The surface that this nanobody covers on the Suppressor of fused-like domain-containing protein from Flavobacteriales is built from loops, short stretches of strand and the start of a helix. It presents aromatic rings and aliphatic side chains among polar and charged groups.

Target sequence: MDLQSYQSTYNKKQAVGALFIEDALKKIYPNATPNFYSPHVLSFEGGEDALDGVAIYRTDHYDHLISYGMSHLYYNEEAISGEYSKWGFEFSFRVKPSAKDHGEDPFWAINVLQNLGRFVYETKIYFDEFQFMPLGGTIRQDTDNDIVGIIFIKDPELGEIETPHGKVKFLQIIGINSSTLKSLENEPSYPHIKAVVQEIKQNNPQFICVV

Starting nanobody sequence: QVQLQESGGGLVQAGGSLTLSCAVSGLIDSINAVGWFRQAPGKEREFVAAINWNSGRTYYTDSVKGRFTISRDNAKNTVFLQMNSLKPEDTAVYYCAAQLAGGLYAGDPLDAYDYWGQGTQVTVSS

In silico complex, binder last:
Amino acid sequence: MDLQSYQSTYNKKQAVGALFIEDALKKIYPNATPNFYSPHVLSFEGGEDALDGVAIYRTDHYDHLISYGMSHLYYNEEAISGEYSKWGFEFSFRVKPSAKDHGEDPFWAINVLQNLGRFVYETKIYFDEFQFMPLGGTIRQDTDNDIVGIIFIKDPELGEIETPHGKVKFLQIIGINSSTLKSLENEPSYPHIKAVVQEIKQNNPQFICVV
Amino acid sequence: QVQLQESGGGLVQAGGSLTLSCAVSGLIDSINAVGWFRQAPGKEREFVAAINWNSGRTYYTDSVKGRFTISRDNAKNTVFLQMNSLKPEDTAVYYCAAQLAGGLYAGDPLDAYDYWGQGTQVTVSS
């Protein structure tokens, strides 16, 4: 998209990048309105949180969290020259509601996304498909769970989208237990990581995190 | 293990160009990214540029964007940093570093790079 077309289509008050993320989710959840959570001070107002938002789509079987802040969210004429929108991705995370949520949205999962986003901004290291990492503890501290690591894949439903600011990949987070993490740490090769993902997929094709 | 060997450092006049090379060997199938960092005397080590091993996607710190280009020779497992329009403030020891697919640890995010080269000196004279 050239600058003239961008200026004629959008104005400075529009969250141009965010609209394309919303549109991608609308294709999957056409009748859903997400709950949207923002930090107290947004990044463009000087805030220090990595993500300006997390959208939560409640389904019959899981809550689907989508991050807003790893890509160019707002009107930005200088962003139209990029092949990738800022970091080039947003996080995607599917979690099963539990009784410990007391009917509320999973704020523990929002914190997971904020911590991962902060890591990227501080280190300048892009996350990508078939990368794994230890969490340094369990993914949710207030339950008795053994999810101590994660794997990233391209979200099987959302994939990658084109925006006026460049490409945005949806990186699905897969929770992994301590046995799996140890196995991957002993041989951290992409063939091994891909094999682990295929094994998990056999019984959990949507990669829903249960904690 | 991953081994990293930098080369191509030296003395250059301001406005000049220099290409750094980083030969990467060992656990090639486990590498997520290769990056360049630099450390000027009395300063903390800072990020310069990185390339994602599989996608070839690149990222640059603002002070070098448009002047420096990171690239990879897939056949030789070598990463290059082409430095153009060099300035005296680019004077530093330049380090090549590799991040493994599972090299992210709980703790200091700056420890995300698991393997480091020995460094190569770049000196830009005015």

Residues are numbered sequentially along each chain, not by an antibody scheme. All structures and outcomes described here are computational predictions, judged at the interface, rather than measurements. Each round makes substitutions in the parent sequence, the best binder up to that point.

## Round 1: N32L and A101L

Binder N32, in CDR1, lies against target Q131 and hydrogen-bonds to target Y190. A101, in CDR3, also touches that tyrosine and forms a main-chain hydrogen bond with target F132. Replacing both with leucine is predicted to stabilize the complex, and the variant becomes the parent sequence.

Both hydrogen bonds disappear, but L32 keeps its contact with Q131, and L101 spreads across target Q131, P188, S189, Y190 and I193. Binder N54 also comes to rest on Y190. The added nonpolar contact probably outweighs the lost bonds, although the two leucines' contributions cannot be separated.

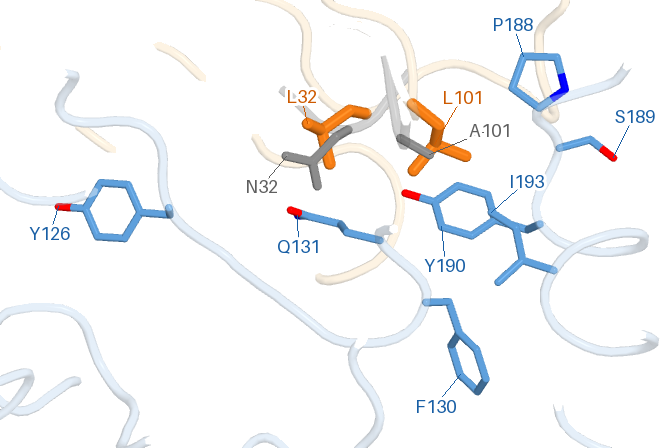
N32L and A101L near target Q131, P188, Y190 and I193, with old side chains in gray, new ones in orange and target residues in blue. Each close-up shows one of several predicted models, with close polar atoms joined by dashes; a bond that most other predictions lack is treated as absent in the text.

## Round 2: S30N and I31M

In the parent's CDR1, S30 hydrogen-bonds to the backbone of target P188, while I31 grazes target Y190. With asparagine and methionine here, computed binding goes down sharply, and the parent stays.

The model cannot place this variant reliably, so there are no new contacts to explain the loss.

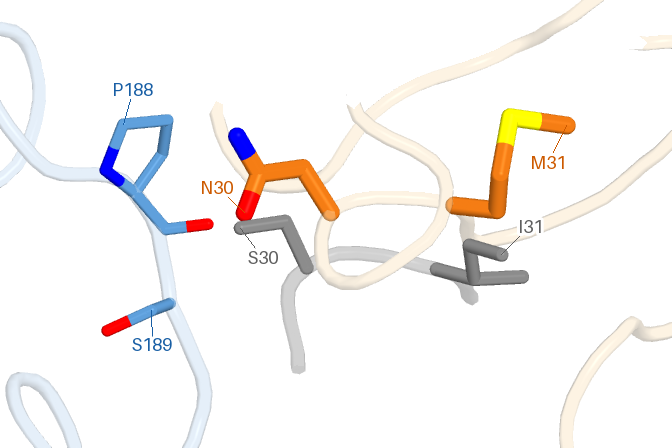
S30N and I31M beside target P188 and S189.

## Round 3: I31V and G107Y

Both original residues make only glancing contact, I31 with target Y190 and G107, in CDR3, with target E122 and T123. Predicted affinity decreases with the pair of substitutions, and neither is kept.

V31 hydrogen-bonds to Y190 through its backbone, and Y107 leans on T123. These apparent gains do not account for the result. One possibility is that tyrosine fits the shape of CDR3 less comfortably than glycine.

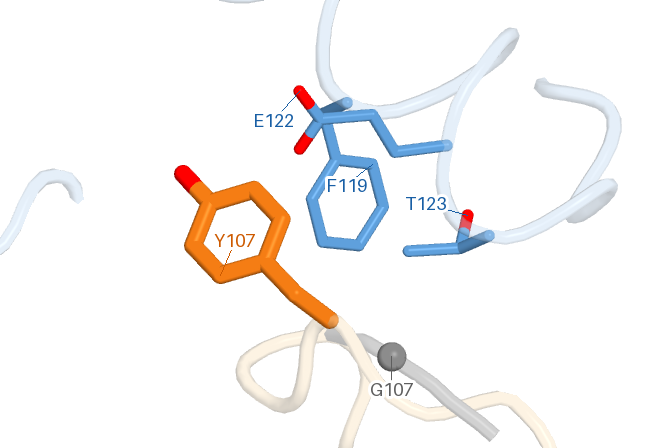
G107Y with target F119, E122 and T123.

## Round 4: L101V and G107Q

Binder L101 bridges target Q131 and the patch formed by P188, S189, Y190 and I193, whereas G107 skims target E122 and T123. The modelled interaction gets weaker, leaving the parent sequence unchanged.

V101 still covers the patch but no longer reaches Q131, and Q107 hardly meets T123. Binder L104 gains a contact with target F127. The shorter valine may fill the site less completely, though glutamine could also carry a cost.

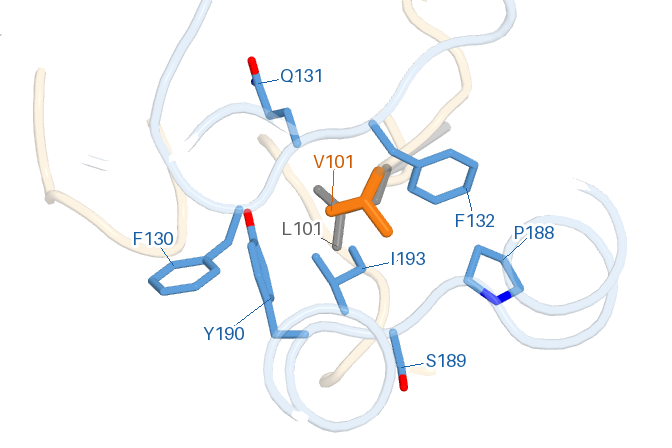
L101V among target Q131, P188, Y190 and I193.

## Round 5: L104P, G107P and P109G

All three substitutions fall in CDR3. L104 rests on target M133, G107 brushes target E122 and T123, and P109 just reaches T123. Predicted affinity increases greatly, and all three enter the parent sequence.

P104 now sits against target I125 and P107 against target Y126, while G109 has no lasting contact. Binder Y105, itself unchanged, gains a main-chain hydrogen bond with Y126 and lies against both Y126 and Q131. In exchange, binder R57 loses a hydrogen bond to the backbone of target K86, and L101 leaves Q131. Proline restricts a backbone and glycine frees it, so redistributing them probably favors a loop shape that presents Y105 to the target. The credit belongs to the set.

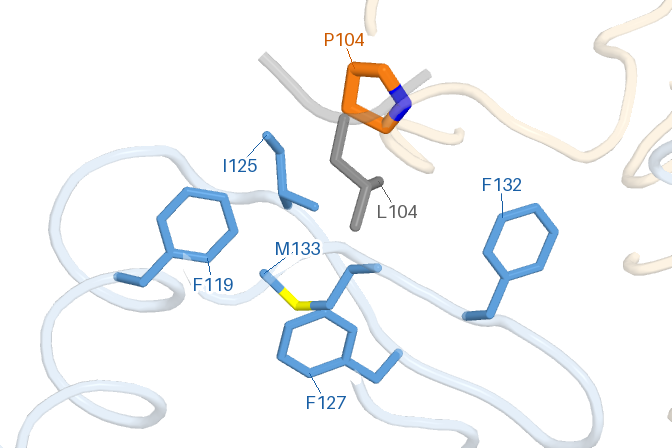
L104P near target I125, F127 and M133.

## Round 6: S30R and P107K

Two positive side chains replace S30, which bonds to the backbone of target P188, and P107, which rests on target Y126. By the model, the variant is far less likely to bind, and it is dropped.

R30 lies along target P188 and S189 without the hydrogen bond, and K107 still touches Y126. Losing proline's restraint may loosen CDR3, and either charge may be costly to shield from water.

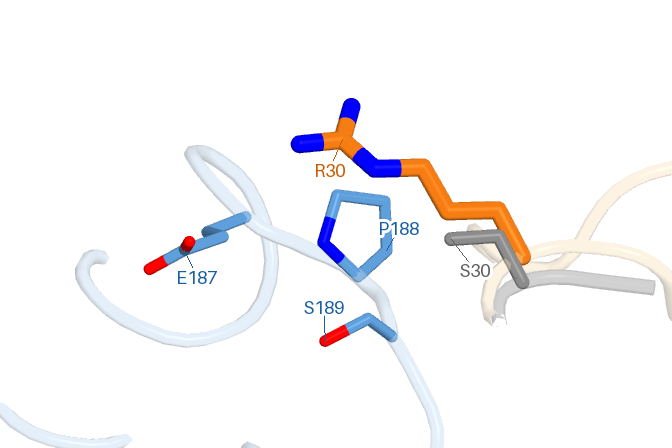
S30R alongside target E187, P188 and S189.

## Round 7: G102H and P107V

In CDR3, G102 lightly touches target F132 and P188, and P107 meets the ring of target Y126. These substitutions are predicted to destabilize the complex severely, so the parent is retained.

H102 only grazes P188. V107 keeps the Y126 contact, yet binder Y105 loses its hydrogen bond and its packing against Y126 and Q131. This suggests that the glycine, the proline or both help to position their neighbor.

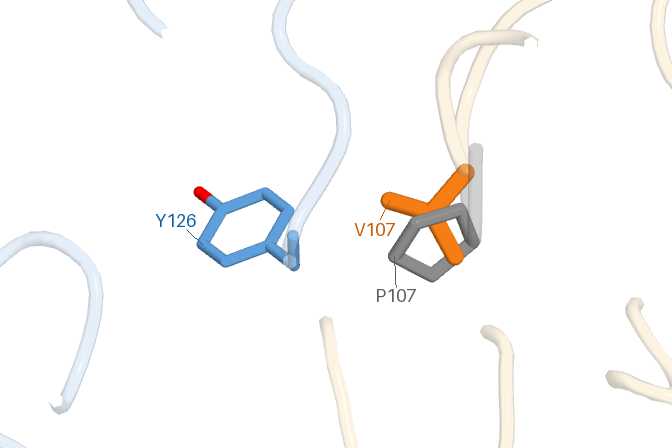
P107V next to target Y126.

## Round 8: D29V and S55Y

D29, in CDR1, pairs its backbone with that of target Y190 and touches target P191. S55, in CDR2, hydrogen-bonds to target D128. Computed binding falls steeply, and the pair is discarded.

No dependable binding geometry emerges. Tyrosine may be too large to replace serine beside D128, or branched valine may disturb CDR1, but both ideas are conjecture.

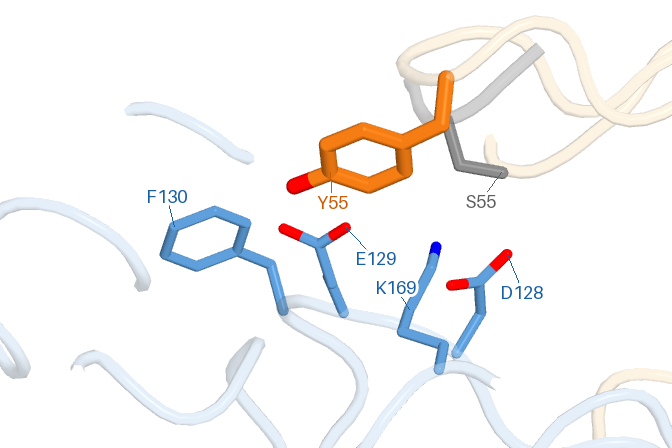
S55Y near target D128, E129, F130 and K169.

## Round 9: L101A and Y105L

Binder L101 covers the target patch from P188 to I193, and Y105 lies against target Y126 and Q131. With smaller residues at both positions, the modelled interaction gets much weaker, and the parent stands.

A101 reaches only Y190, while L105 preserves the main-chain bond to Y126 but loses the ring's packing. Binder P104 gains target F127, but S30 and I31 lose hydrogen bonds to target P188 and Y190. The likely lesson is that side-chain bulk matters here even when the backbone stays paired.

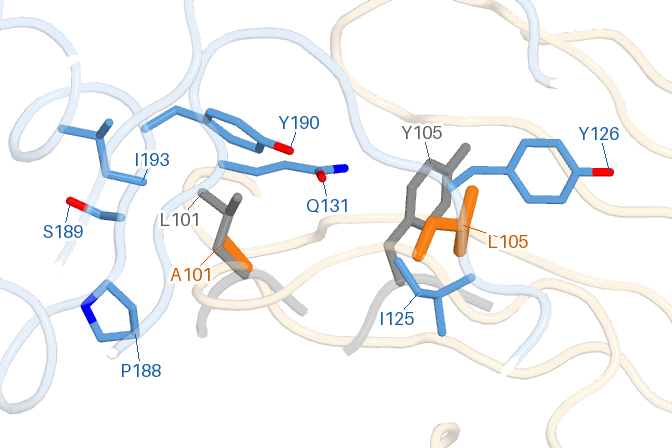
L101A and Y105L with target Y126, Q131, P188 and Y190.

## Round 10: I31Y, L32F and N52K

The backbone of I31 bonds to target Y190, L32 contacts target Q131, and N52, in CDR2, brushes target D128 and Y190. Enlarging all three brings a large decrease in predicted affinity, and none is carried forward.

Y31 and F32 merely skim Y190, and K52 scarcely engages D128 despite its opposite charge. Binder Y105 also stops packing against target Y126. The larger residues may prevent the surfaces from settling together.

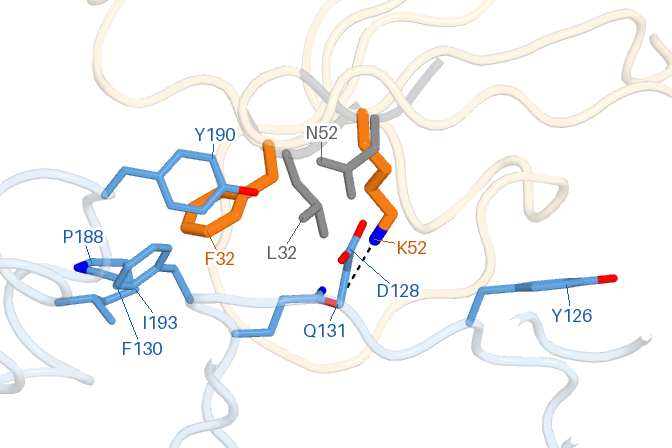
L32F and N52K near target Y126, D128, Q131 and Y190.

## Round 11: D29Y and R57K

D29 meets the target helix at Y190 and P191. R57, in CDR2, lies against target Y84 and Y126 and hydrogen-bonds to the backbone of target W87. The model finds this variant much less likely to bind, so the parent remains.

Its placement is too uncertain to interpret. Lysine keeps the charge but lacks arginine's flat guanidinium group, which suits aromatic neighbors. The tyrosine at position 29 could equally be responsible.

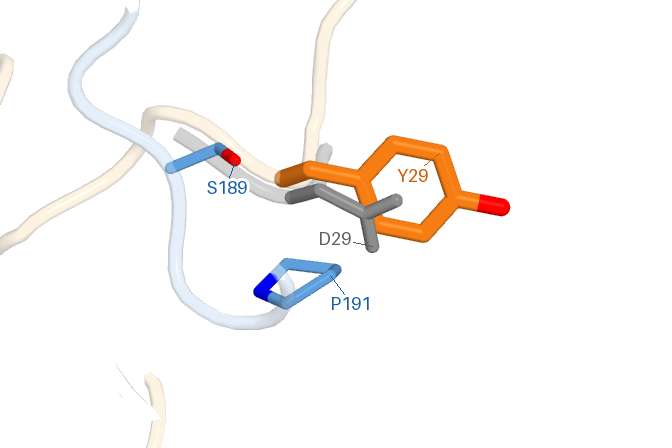
D29Y beside target S189 and P191, with the variant laid onto the parent's pose.

## Round 12: L32V, L101T and P107E

L32 touches target Q131, L101 covers the patch around target Y190, and P107 rests on target Y126. Together the substitutions are predicted to destabilize the complex strongly, and they are set aside.

The binder shifts. V32 retains Q131, T101 bonds to the backbone of target F132 and touches F132 and P188, and E107 only grazes target E122. Binder Q99 and Y113 reach target I125, and G102 pairs with the F132 backbone. However, binder D29, S55 and P104 lose target P191, D128 and I125, respectively. The new contacts apparently fail to repay the loss of the earlier fit.

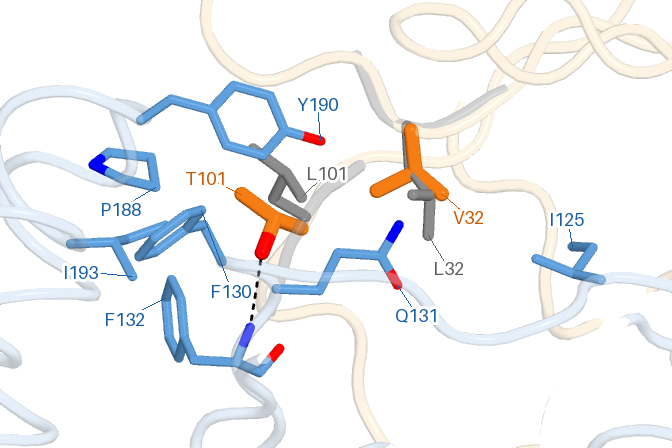
L101T and L32V near target Q131, F132 and P188, with the parent laid onto the new pose.

## Round 13: D29F and N52E

D29 has its main-chain bond to target Y190 and its contact with P191, while N52 sits at the fringe of target D128 and Y190. Computed binding goes far down, and the parent is kept.

The model again gives no trustworthy arrangement. Glutamate may repel D128, and removing aspartate may forfeit a favorable charge near the start of the target helix.

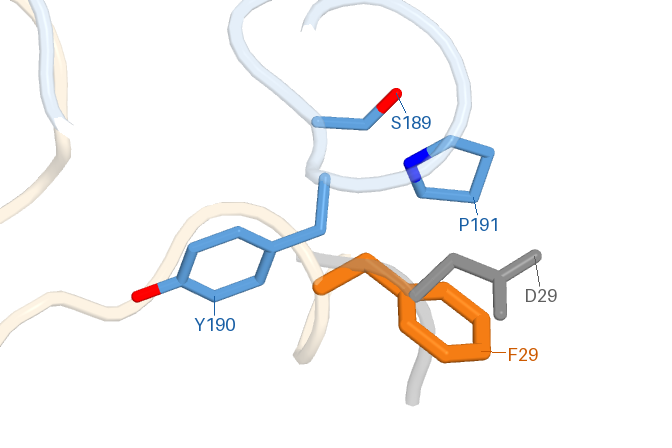
D29F with target S189, Y190 and P191.

## Round 14: N52H and N54D

Within CDR2, N52 lightly contacts target D128 and Y190, and N54 rests against Y190. The modelled interaction weakens, so neither substitution is adopted.

H52 presses against D128. D54 keeps the Y190 contact but puts a negative charge close to target E129, making repulsion a plausible cause.

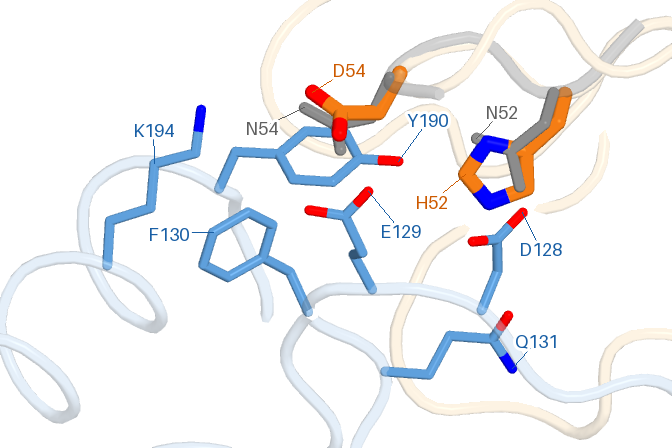
N52H and N54D near target D128, E129, Y190 and K194.

## Round 15: R57N and L101A

R57 engages target Y84, W87 and Y126, and L101 spans target P188, S189, Y190 and I193. When both are shortened, predicted affinity decreases markedly, and the parent is unchanged.

N57 touches Y84 and hydrogen-bonds to it and to target D128, and binder N54 bonds to target K194. However, A101 hardly reaches P188, and binder S30 and I31 lose their hydrogen bonds. That loss also accompanies L101A in round 9, suggesting that the leucine helps to seat CDR1.

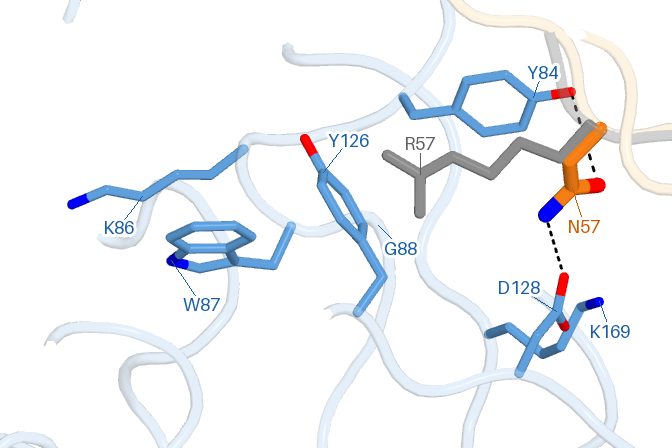
R57N among target Y84, W87, Y126 and D128.

## Round 16: S30F and A106S

S30 hydrogen-bonds to the backbone of target P188, while A106, in CDR3, has no persistent target contact. Computed binding goes up, and the variant becomes the parent sequence.

F30 lies across target E187, P188 and S189, and S106 just brushes target I125. The hydrogen bonds from binder positions 30 and 31 are lost. Aromatic rings pack well against proline, which may explain the gain, although an effect of S106 cannot be excluded.

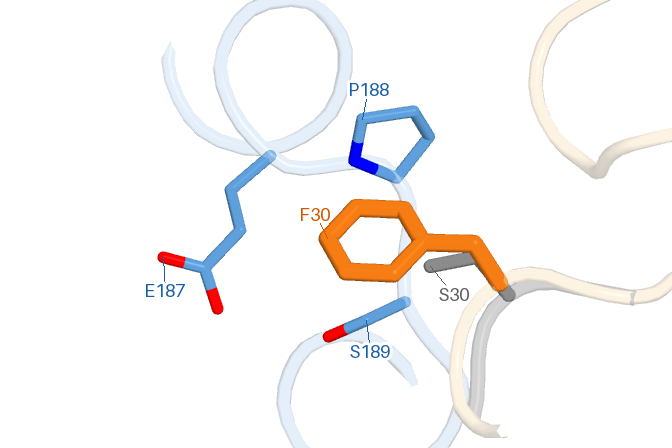
S30F beside target E187, P188 and S189.

## What the target favors

The best design overall comes from round 16 and carries S30F, N32L, A101L, L104P, A106S, G107P and P109G. Its predicted affinity is far above that of the starting nanobody, and its interface is modelled with confidence.

Final sequence: QVQLQESGGGLVQAGGSLTLSCAVSGLIDFILAVGWFRQAPGKEREFVAAINWNSGRTYYTDSVKGRFTISRDNAKNTVFLQMNSLKPEDTAVYYCAAQLLGGPYSPDGLDAYDYWGQGTQVTVSS

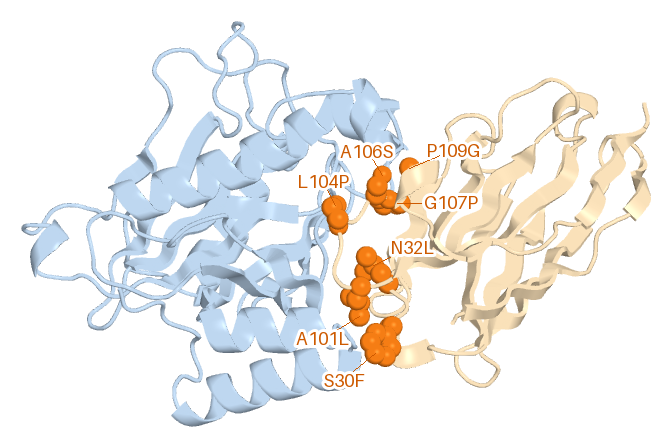
The final complex, with the target in pale blue, the binder in pale orange and side chains that differ from the start as orange spheres.

The predictions favor nonpolar coverage of the target from P188 to I193, with leucine at binder position 101 and probably phenylalanine at 30, even at the expense of some hydrogen bonds. Nearby, binder D29 pairs with the backbone of target Y190, and L32 covers target Q131. At target I125 and Y126, they favor a CDR3 with prolines at 104 and 107, glycines at 102 and 109, and an aromatic ring at 105.

In CDR2, the predictions favor small, neutral polar residues: N52 and S55 bond to target D128, and N54 to target K194. Binder R57 and Y59 supply flat groups against target Y126, while T58 bonds to target E83.

Because the substitutions come in groups, preferences at single positions remain inferences. With that caution, the predictions argue against shrinking binder residues 57, 101 or 105, replacing D29 or P107, crowding positions 31, 32, 52 and 55, or placing acidic side chains near target D128 and E129.